Side-chain swaps in a minibinder against a SelB winged helix protein

The binder covered a surface of the target made of proline-containing loops and the neighboring ends of helices, where exposed nonpolar side chains lay among charged ones. The target was a Chloroflexota bacterium protein containing a translation elongation factor SelB winged helix type 3 domain, and the binder was a helical miniprotein of 74 residues.

Target sequence: MDPPHRRLAERRLVAALRRLHRRDPLRAEVRTDAVLRELRADPGERLPAGHRGGGSLRPLSDADLLAIVDALVASGRLLRRGHRVRLPEHEPIILDSEMRARVDRLLSGLRDAGAETPRVEGVAARLGIPPGVVTQLRGAGELVQVGEGIDYPRDVLNGLLSRMAEIATGGPLTITRVRDVLRTSRRHAEALLAYRRAQGRKRDRVGVR

Starting binder: MSEEEVYRRALREARRVAREAGVGTEEQIRAQARYILQLYRVLRRRGENVDDERFWRRIMRAQLEEFRRYLAAQ

Here is the predicted structure of the unmutated complex.
Amino acid sequence: MDPPHRRLAERRLVAALRRLHRRDPLRAEVRTDAVLRELRADPGERLPAGHRGGGSLRPLSDADLLAIVDALVASGRLLRRGHRVRLPEHEPIILDSEMRARVDRLLSGLRDAGAETPRVEGVAARLGIPPGVVTQLRGAGELVQVGEGIDYPRDVLNGLLSRMAEIATGGPLTITRVRDVLRTSRRHAEALLAYRRAQGRKRDRVGVR
Amino acid sequence: MSEEEVYRRALREARRVAREAGVGTEEQIRAQARYILQLYRVLRRRGENVDDERFWRRIMRAQLEEFRRYLAAQ
């Protein structure tokens, strides 16, 4: 892609993400595929007639656009976490020190519970943490919801998934085996298994390891 | 709209939601209102048009609906 077309595509990607941030300002990050869809809905400026490729920007493939996203991330013009991006100026909502302390107590309590976490809404209520804060934690990746009212801190979940992978090398990964090895309830084991299956399908569909 | 007005409005609305739910402590109500004020401050700092009534009402409505669901789940 020649340099003028690349610069135009970059400007349009940034503008598309900016529109998505304005549309949902409390969403910390936006899926990369949503940015591509937003860009395609607004073709932006056209090149003059007679330019290489004619009077309009020719459709770029998803691969072309993702390469441009990669370049914007590398230059610091976008921030990326997995399949999600944000503009640097679109900072996640910053909690004041009192609420941050309450959140730290929530996370510590969930870590101490190991694989059998209490319902996050109940713990948040007892700590005086508004539900919007829990939503922000999930959006930022500090909590991962694996089922209704079942969340784990990210590091805890990663450890549990590793232990489940070890269990799976020894035979079929059943609810009973997960429950017994992880020392958790049937409800938690079911949620973890469903989450693991969903993550496997997600990686297969988009090829992310 | 001043920050004091934002907080008072948020407090009034959070109290209404708690009354309709039949549950909710004063601490929960105040925490919700303070969180809404914090959102106002952050969004204003980011350059969002927080003084536009349609924009701000949309933000508040979303937060109050989450609060309603949270109280109902207790």

Nothing here was measured: the structures are models, and every verdict on binding is a computed prediction. Each trial was built on the best design so far, called the reference, and compared with it.

At the start, the binder's second helix ran from the target's R102 past P130 and I93 to L26 and H90. Its third helix lay against the target's P25 and P131.

Trial 1 was I59→M, and it came out behind in the prediction. In the binder's third helix, methionine touched the target's P25 just as isoleucine had, while the binder's L43 lost touch with target L26. A more flexible side chain may have supported this corner less well, but the contacts gave no clear cause.

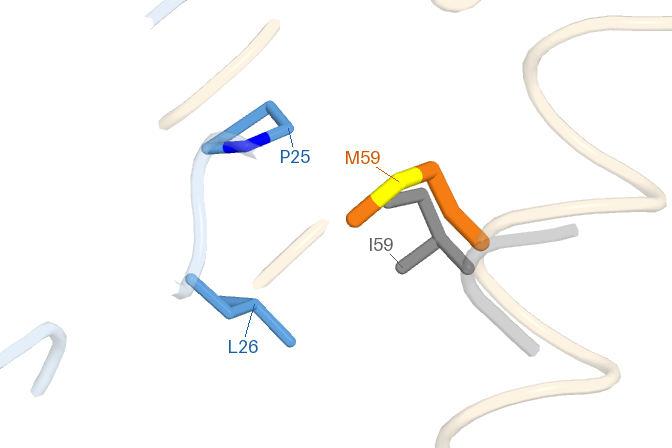
I59→M beside target P25 and L26, with the old side chain in gray, the new one in orange and target residues in blue. The close-ups each come from a single predicted structure, whose polar contacts are dashed; the text follows the consensus of the predictions, so the two can differ.

Trial 2, L39→D, fell far behind in the prediction. Leucine in the second helix had rested against the target's L26 and I93, and with aspartate no reliable binding arrangement emerged. Burying a charge between two greasy side chains was probably too costly.

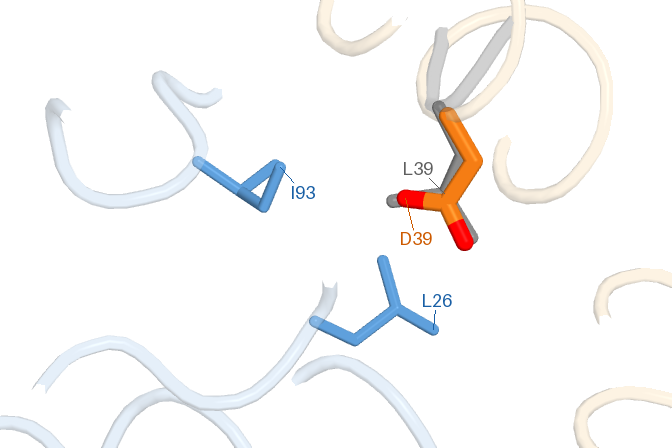
L39→D laid onto the reference pose, with target L26 and I93.

With L43→M, trial 3 ended up behind in the prediction. One turn further along the same helix, leucine had touched the target's L26, whereas methionine touched P25 instead. The flexible chain seemed only to trade one partner for another, without widening the nonpolar contact.

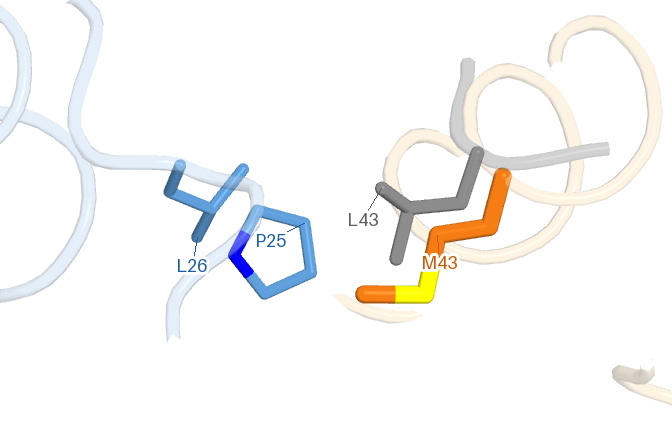
L43→M near target P25 and L26.

Trial 4 combined A31→Q/R46→Q, and the prediction put it far behind. The binder's Q31 kept alanine's contact with target P130 and added M99. At the end of the second helix, R46 had leaned on the target's H90 and hydrogen-bonded to it and to the backbone of P25 and E91. The shorter glutamine kept only the E91 bond, and the binder's L43 also left L26. The thinned hydrogen-bond network was the likelier cause, though neither swap was tested alone.

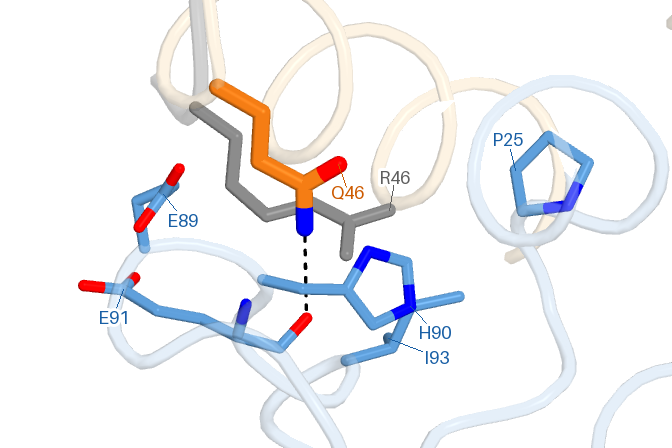
R46→Q with target P25, E89, H90, E91 and I93.

In trial 5, L39→F landed far behind in the prediction. Leucine's contacts with target L26 and I93 gave way to a model with no trustworthy placement of the binder. Since aspartate had also fared badly here, the position appeared to demand a particular size and shape as well as nonpolar character.

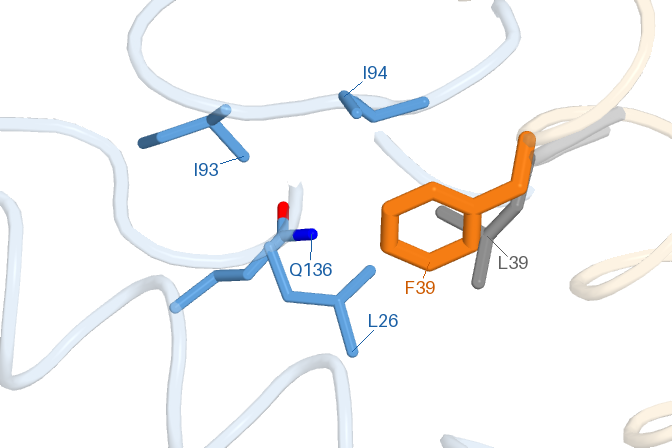
L39→F with target L26, I93, I94 and Q136.

Trial 6 paired Y35→F/I59→V and finished behind in the prediction. In the second helix, Y35 had covered the target's P130, G132, V133 and Q136 and hydrogen-bonded to the G132 backbone. Phenylalanine lost that bond and Q136 but reached L26. The smaller V59 no longer held P25 or any other target residue steadily. Elsewhere, the binder's E48 and Y70 gained contacts, while L43 left target L26 and E66 lost its hydrogen bond to target T135. Shortening residue 59 may have left a gap, but this trial could not separate the two swaps.

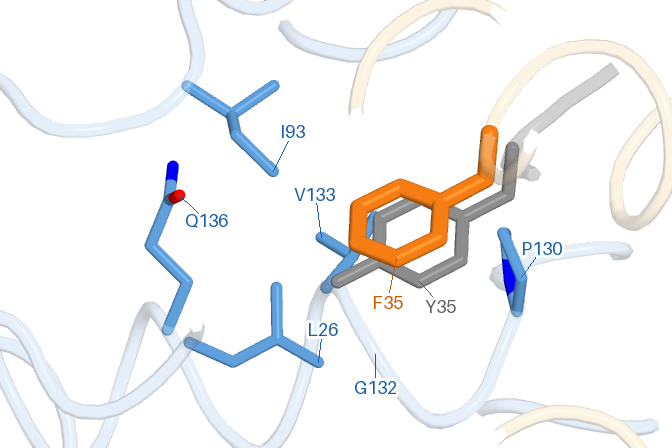
Y35→F with target L26, I93, P130, G132, V133 and Q136.

R46→P, in trial 7, came out far behind in the prediction. Arginine's bonds to the target's P25, H90 and E91 vanished, proline made no lasting contact, and the binder sat differently on the target. Proline cannot donate hydrogen bonds and tends to disrupt helices, and either property could have mattered.

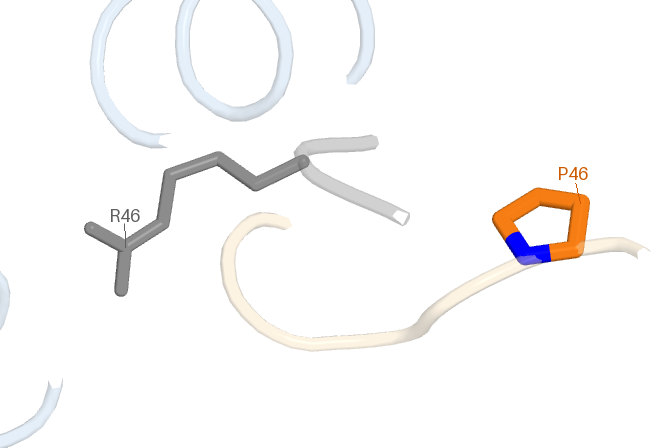
R46→P, with the old binder laid onto the new pose and no target residue close enough to draw.

The prediction placed trial 8, Y35→K/R58→K, far behind. No dependable complex was modelled to replace the one in which Y35 covered target P130 and its neighbors and R58, in the third helix, bonded to the backbone of target R23. Lysine for arginine at least preserved the charge, so putting a charged chain in place of the ring looked like the larger insult, though that remained an inference.

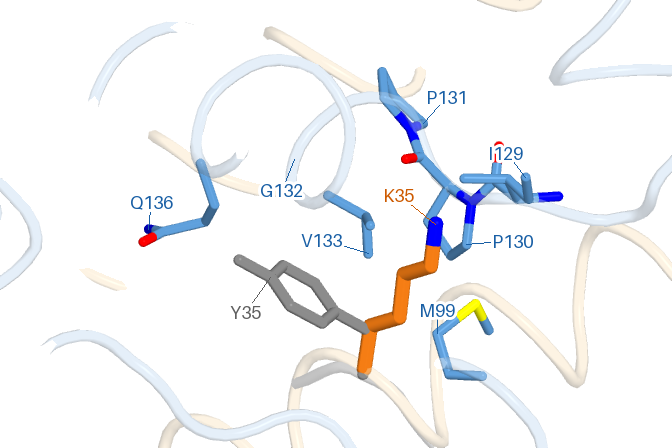
Y35→K laid onto the reference pose, with target M99, I129, P130, P131, G132, V133 and Q136.

Trial 9 brought R46→Y/Y70→R and also trailed far behind in the prediction. The binder's R46 had bridged two target loops, and Y70 in the third helix had lain on target A125 and P131. The variant had no convincing pose. Tyrosine probably could not reproduce arginine's several hydrogen bonds, and a charge beside P131 may have added to the trouble.

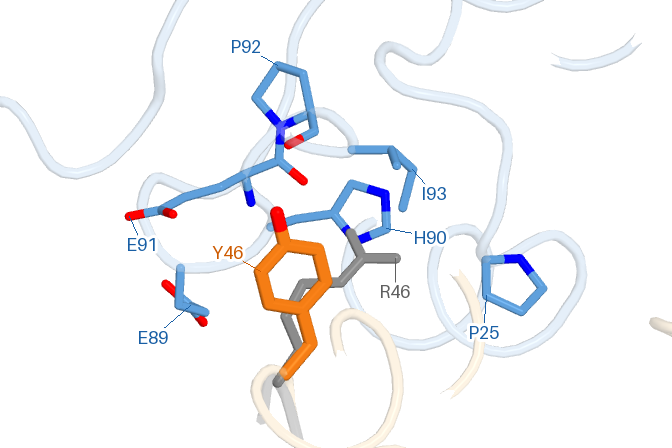
R46→Y laid onto the reference pose, with target P25, E89, H90, E91, P92 and I93.

Trial 10, E48→L/Y70→V, came out ahead in the prediction. In the loop between the binder's second and third helices, glutamate had only grazed the target's R22 and P25, while leucine settled against both. V70 kept tyrosine's contact with P131 but gave up A125. The binder's Y35 and R46 also picked up target I93, and L43 left L26. Leucine plausibly suited the proline ring and the hydrocarbon stem of R22. Both swaps were carried into the new reference.

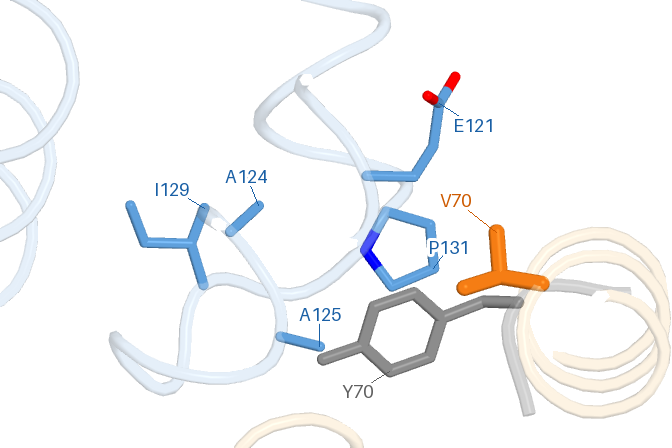
Y70→V with target E121, A124, A125, I129 and P131.

Trial 11 made the reversal L48→E and dropped far behind in the prediction. Where leucine had pressed on target R22 and P25, glutamate merely brushed R22, despite their opposite charges, and several other contacts shifted. Because V70 stayed in place, this isolated the value of L48 and suggested that nonpolar packing mattered more here than charge pairing. It gave no evidence that V70 helped on its own.

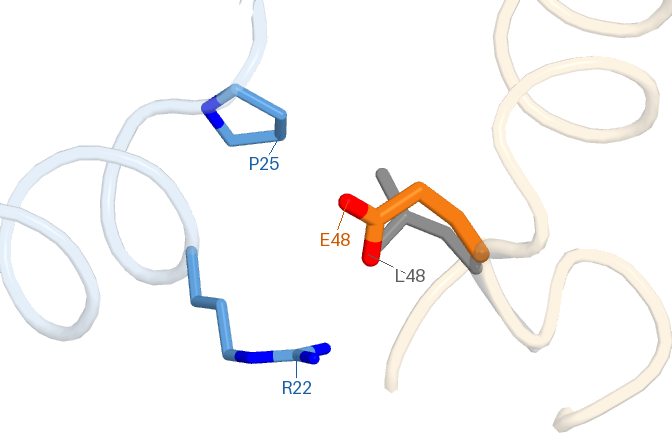
L48→E beside target R22 and P25.

Q28→L left trial 12 about level with the reference in the prediction. Near the start of the second helix, glutamine had scarcely reached the target's A125, and leucine lay against both A125 and G128. Meanwhile, the binder's Y35 and R46 lost their contacts with target I93. The changes may have cancelled, or this rim position may have mattered little. The swap was not kept.

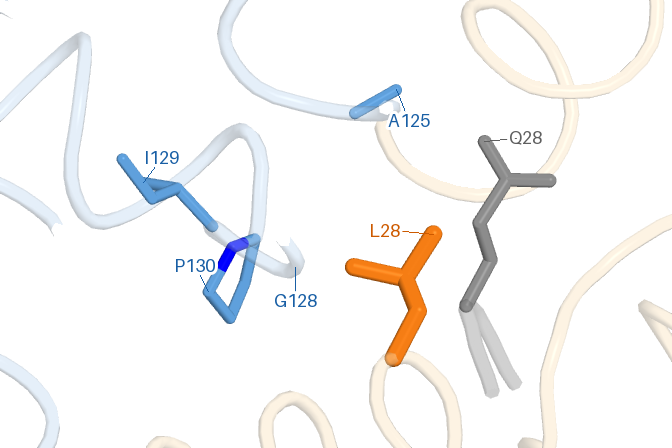
Q28→L with target A125, G128, I129 and P130.

In trial 13, L43→F moved ahead in the prediction. Leucine in the reference touched only the target's P25, but phenylalanine spanned P25, L26 and I94. The binder's L39 and V42 shifted from target I93 to I94, and Y35 exchanged its hydrogen bond to the I93 backbone for one to Q136. The broad, rigid ring apparently joined two target loops in one nonpolar cluster, which methionine had not done. F43 became part of the reference.

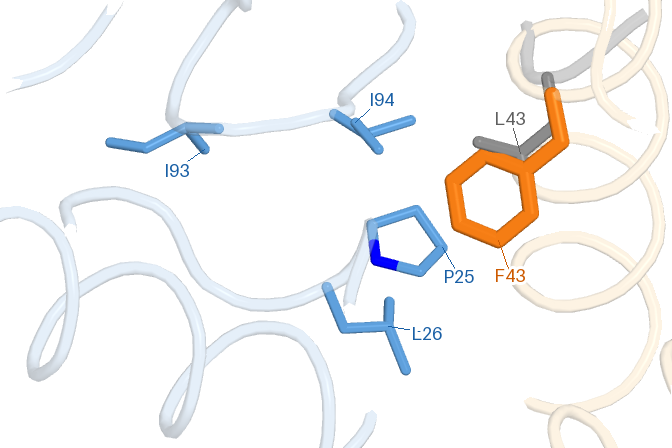
L43→F with target P25, L26, I93 and I94.

Trial 14 was Y35→T, which slid far behind in the prediction. Tyrosine had covered target P130, G132, V133 and Q136 and hydrogen-bonded to Q136, and with threonine the binder could not be placed with confidence. Threonine still offered a hydroxyl, but it was presumably too short to cover that surface.

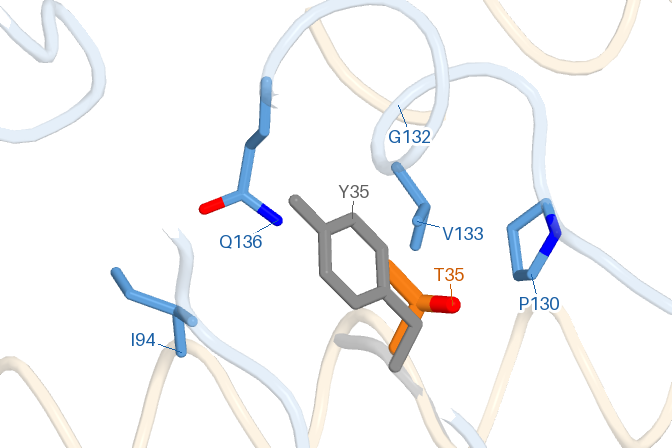
Y35→T laid onto the reference pose, with target I94, P130, G132, V133 and Q136.

For trial 15, Y35→F came out ahead in the prediction and was kept. Phenylalanine retained the contacts with target P130, G132, V133 and Q136 without the hydrogen bond, and the binder's I59 gained a contact with target L26. The ring thus seemed to be what counted, and the hydroxyl may have cost more to bury than its bond repaid. This cast suspicion on I59→V in trial 6, although the surrounding sequence had since changed.

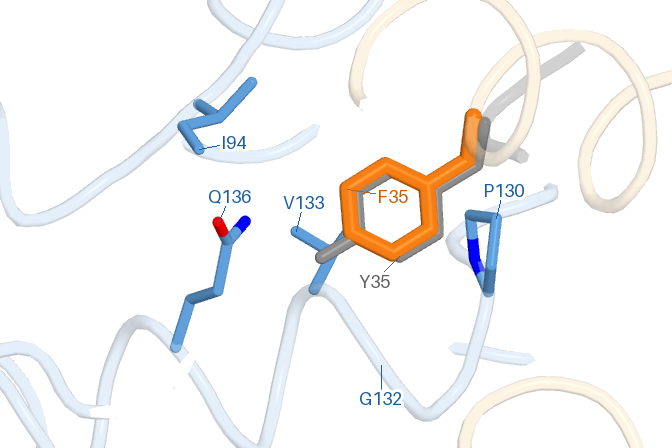
Y35→F with target I94, P130, G132, V133 and Q136.

The best design overall carried Y35→F/L43→F/E48→L/Y70→V. It came out far ahead of the starting binder in the prediction, with a confidently modelled interface.

Final binder: MSEEEVYRRALREARRVAREAGVGTEEQIRAQARFILQLYRVFRRRGLNVDDERFWRRIMRAQLEEFRRVLAAQ

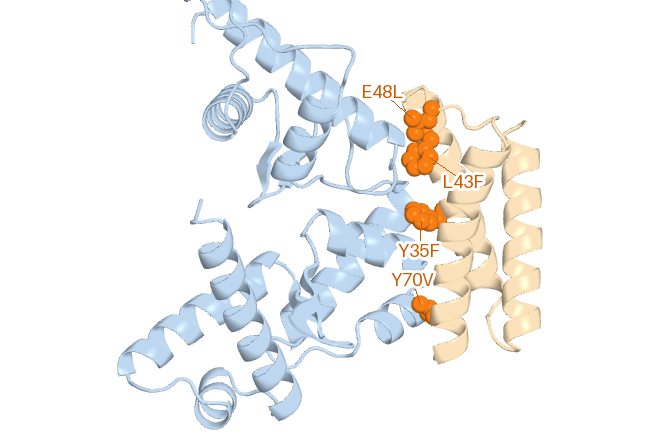
The whole final complex, with the target in pale blue, the binder in pale orange and the side chains that differ from the start as orange spheres.

For this target, the predictions favored a well-fitted nonpolar core on the binder: an aromatic ring at 35, preferably phenylalanine, over target P130 to Q136, leucine at 39 against L26 and I94, and phenylalanine at 43 across P25, L26 and I94. They also favored leucine at 48 against target R22 and P25, and isoleucine at 59. At 46 they favored arginine, which in the final model hydrogen-bonded to target H90 and the E91 backbone. Valine was acceptable at 70, and leucine at 28 brought no gain. The salt bridges from binder E27 and R34 to target R102 and E98 were present but never tested directly.

The predictions argued against charged residues at 35 and 39, glutamate at 48, a small side chain at 35, a bulky ring at 39, methionine at 43 or 59, and giving up the arginine at 46. The evidence against lysine at 35, and against glutamine or tyrosine at 46, came only from paired swaps.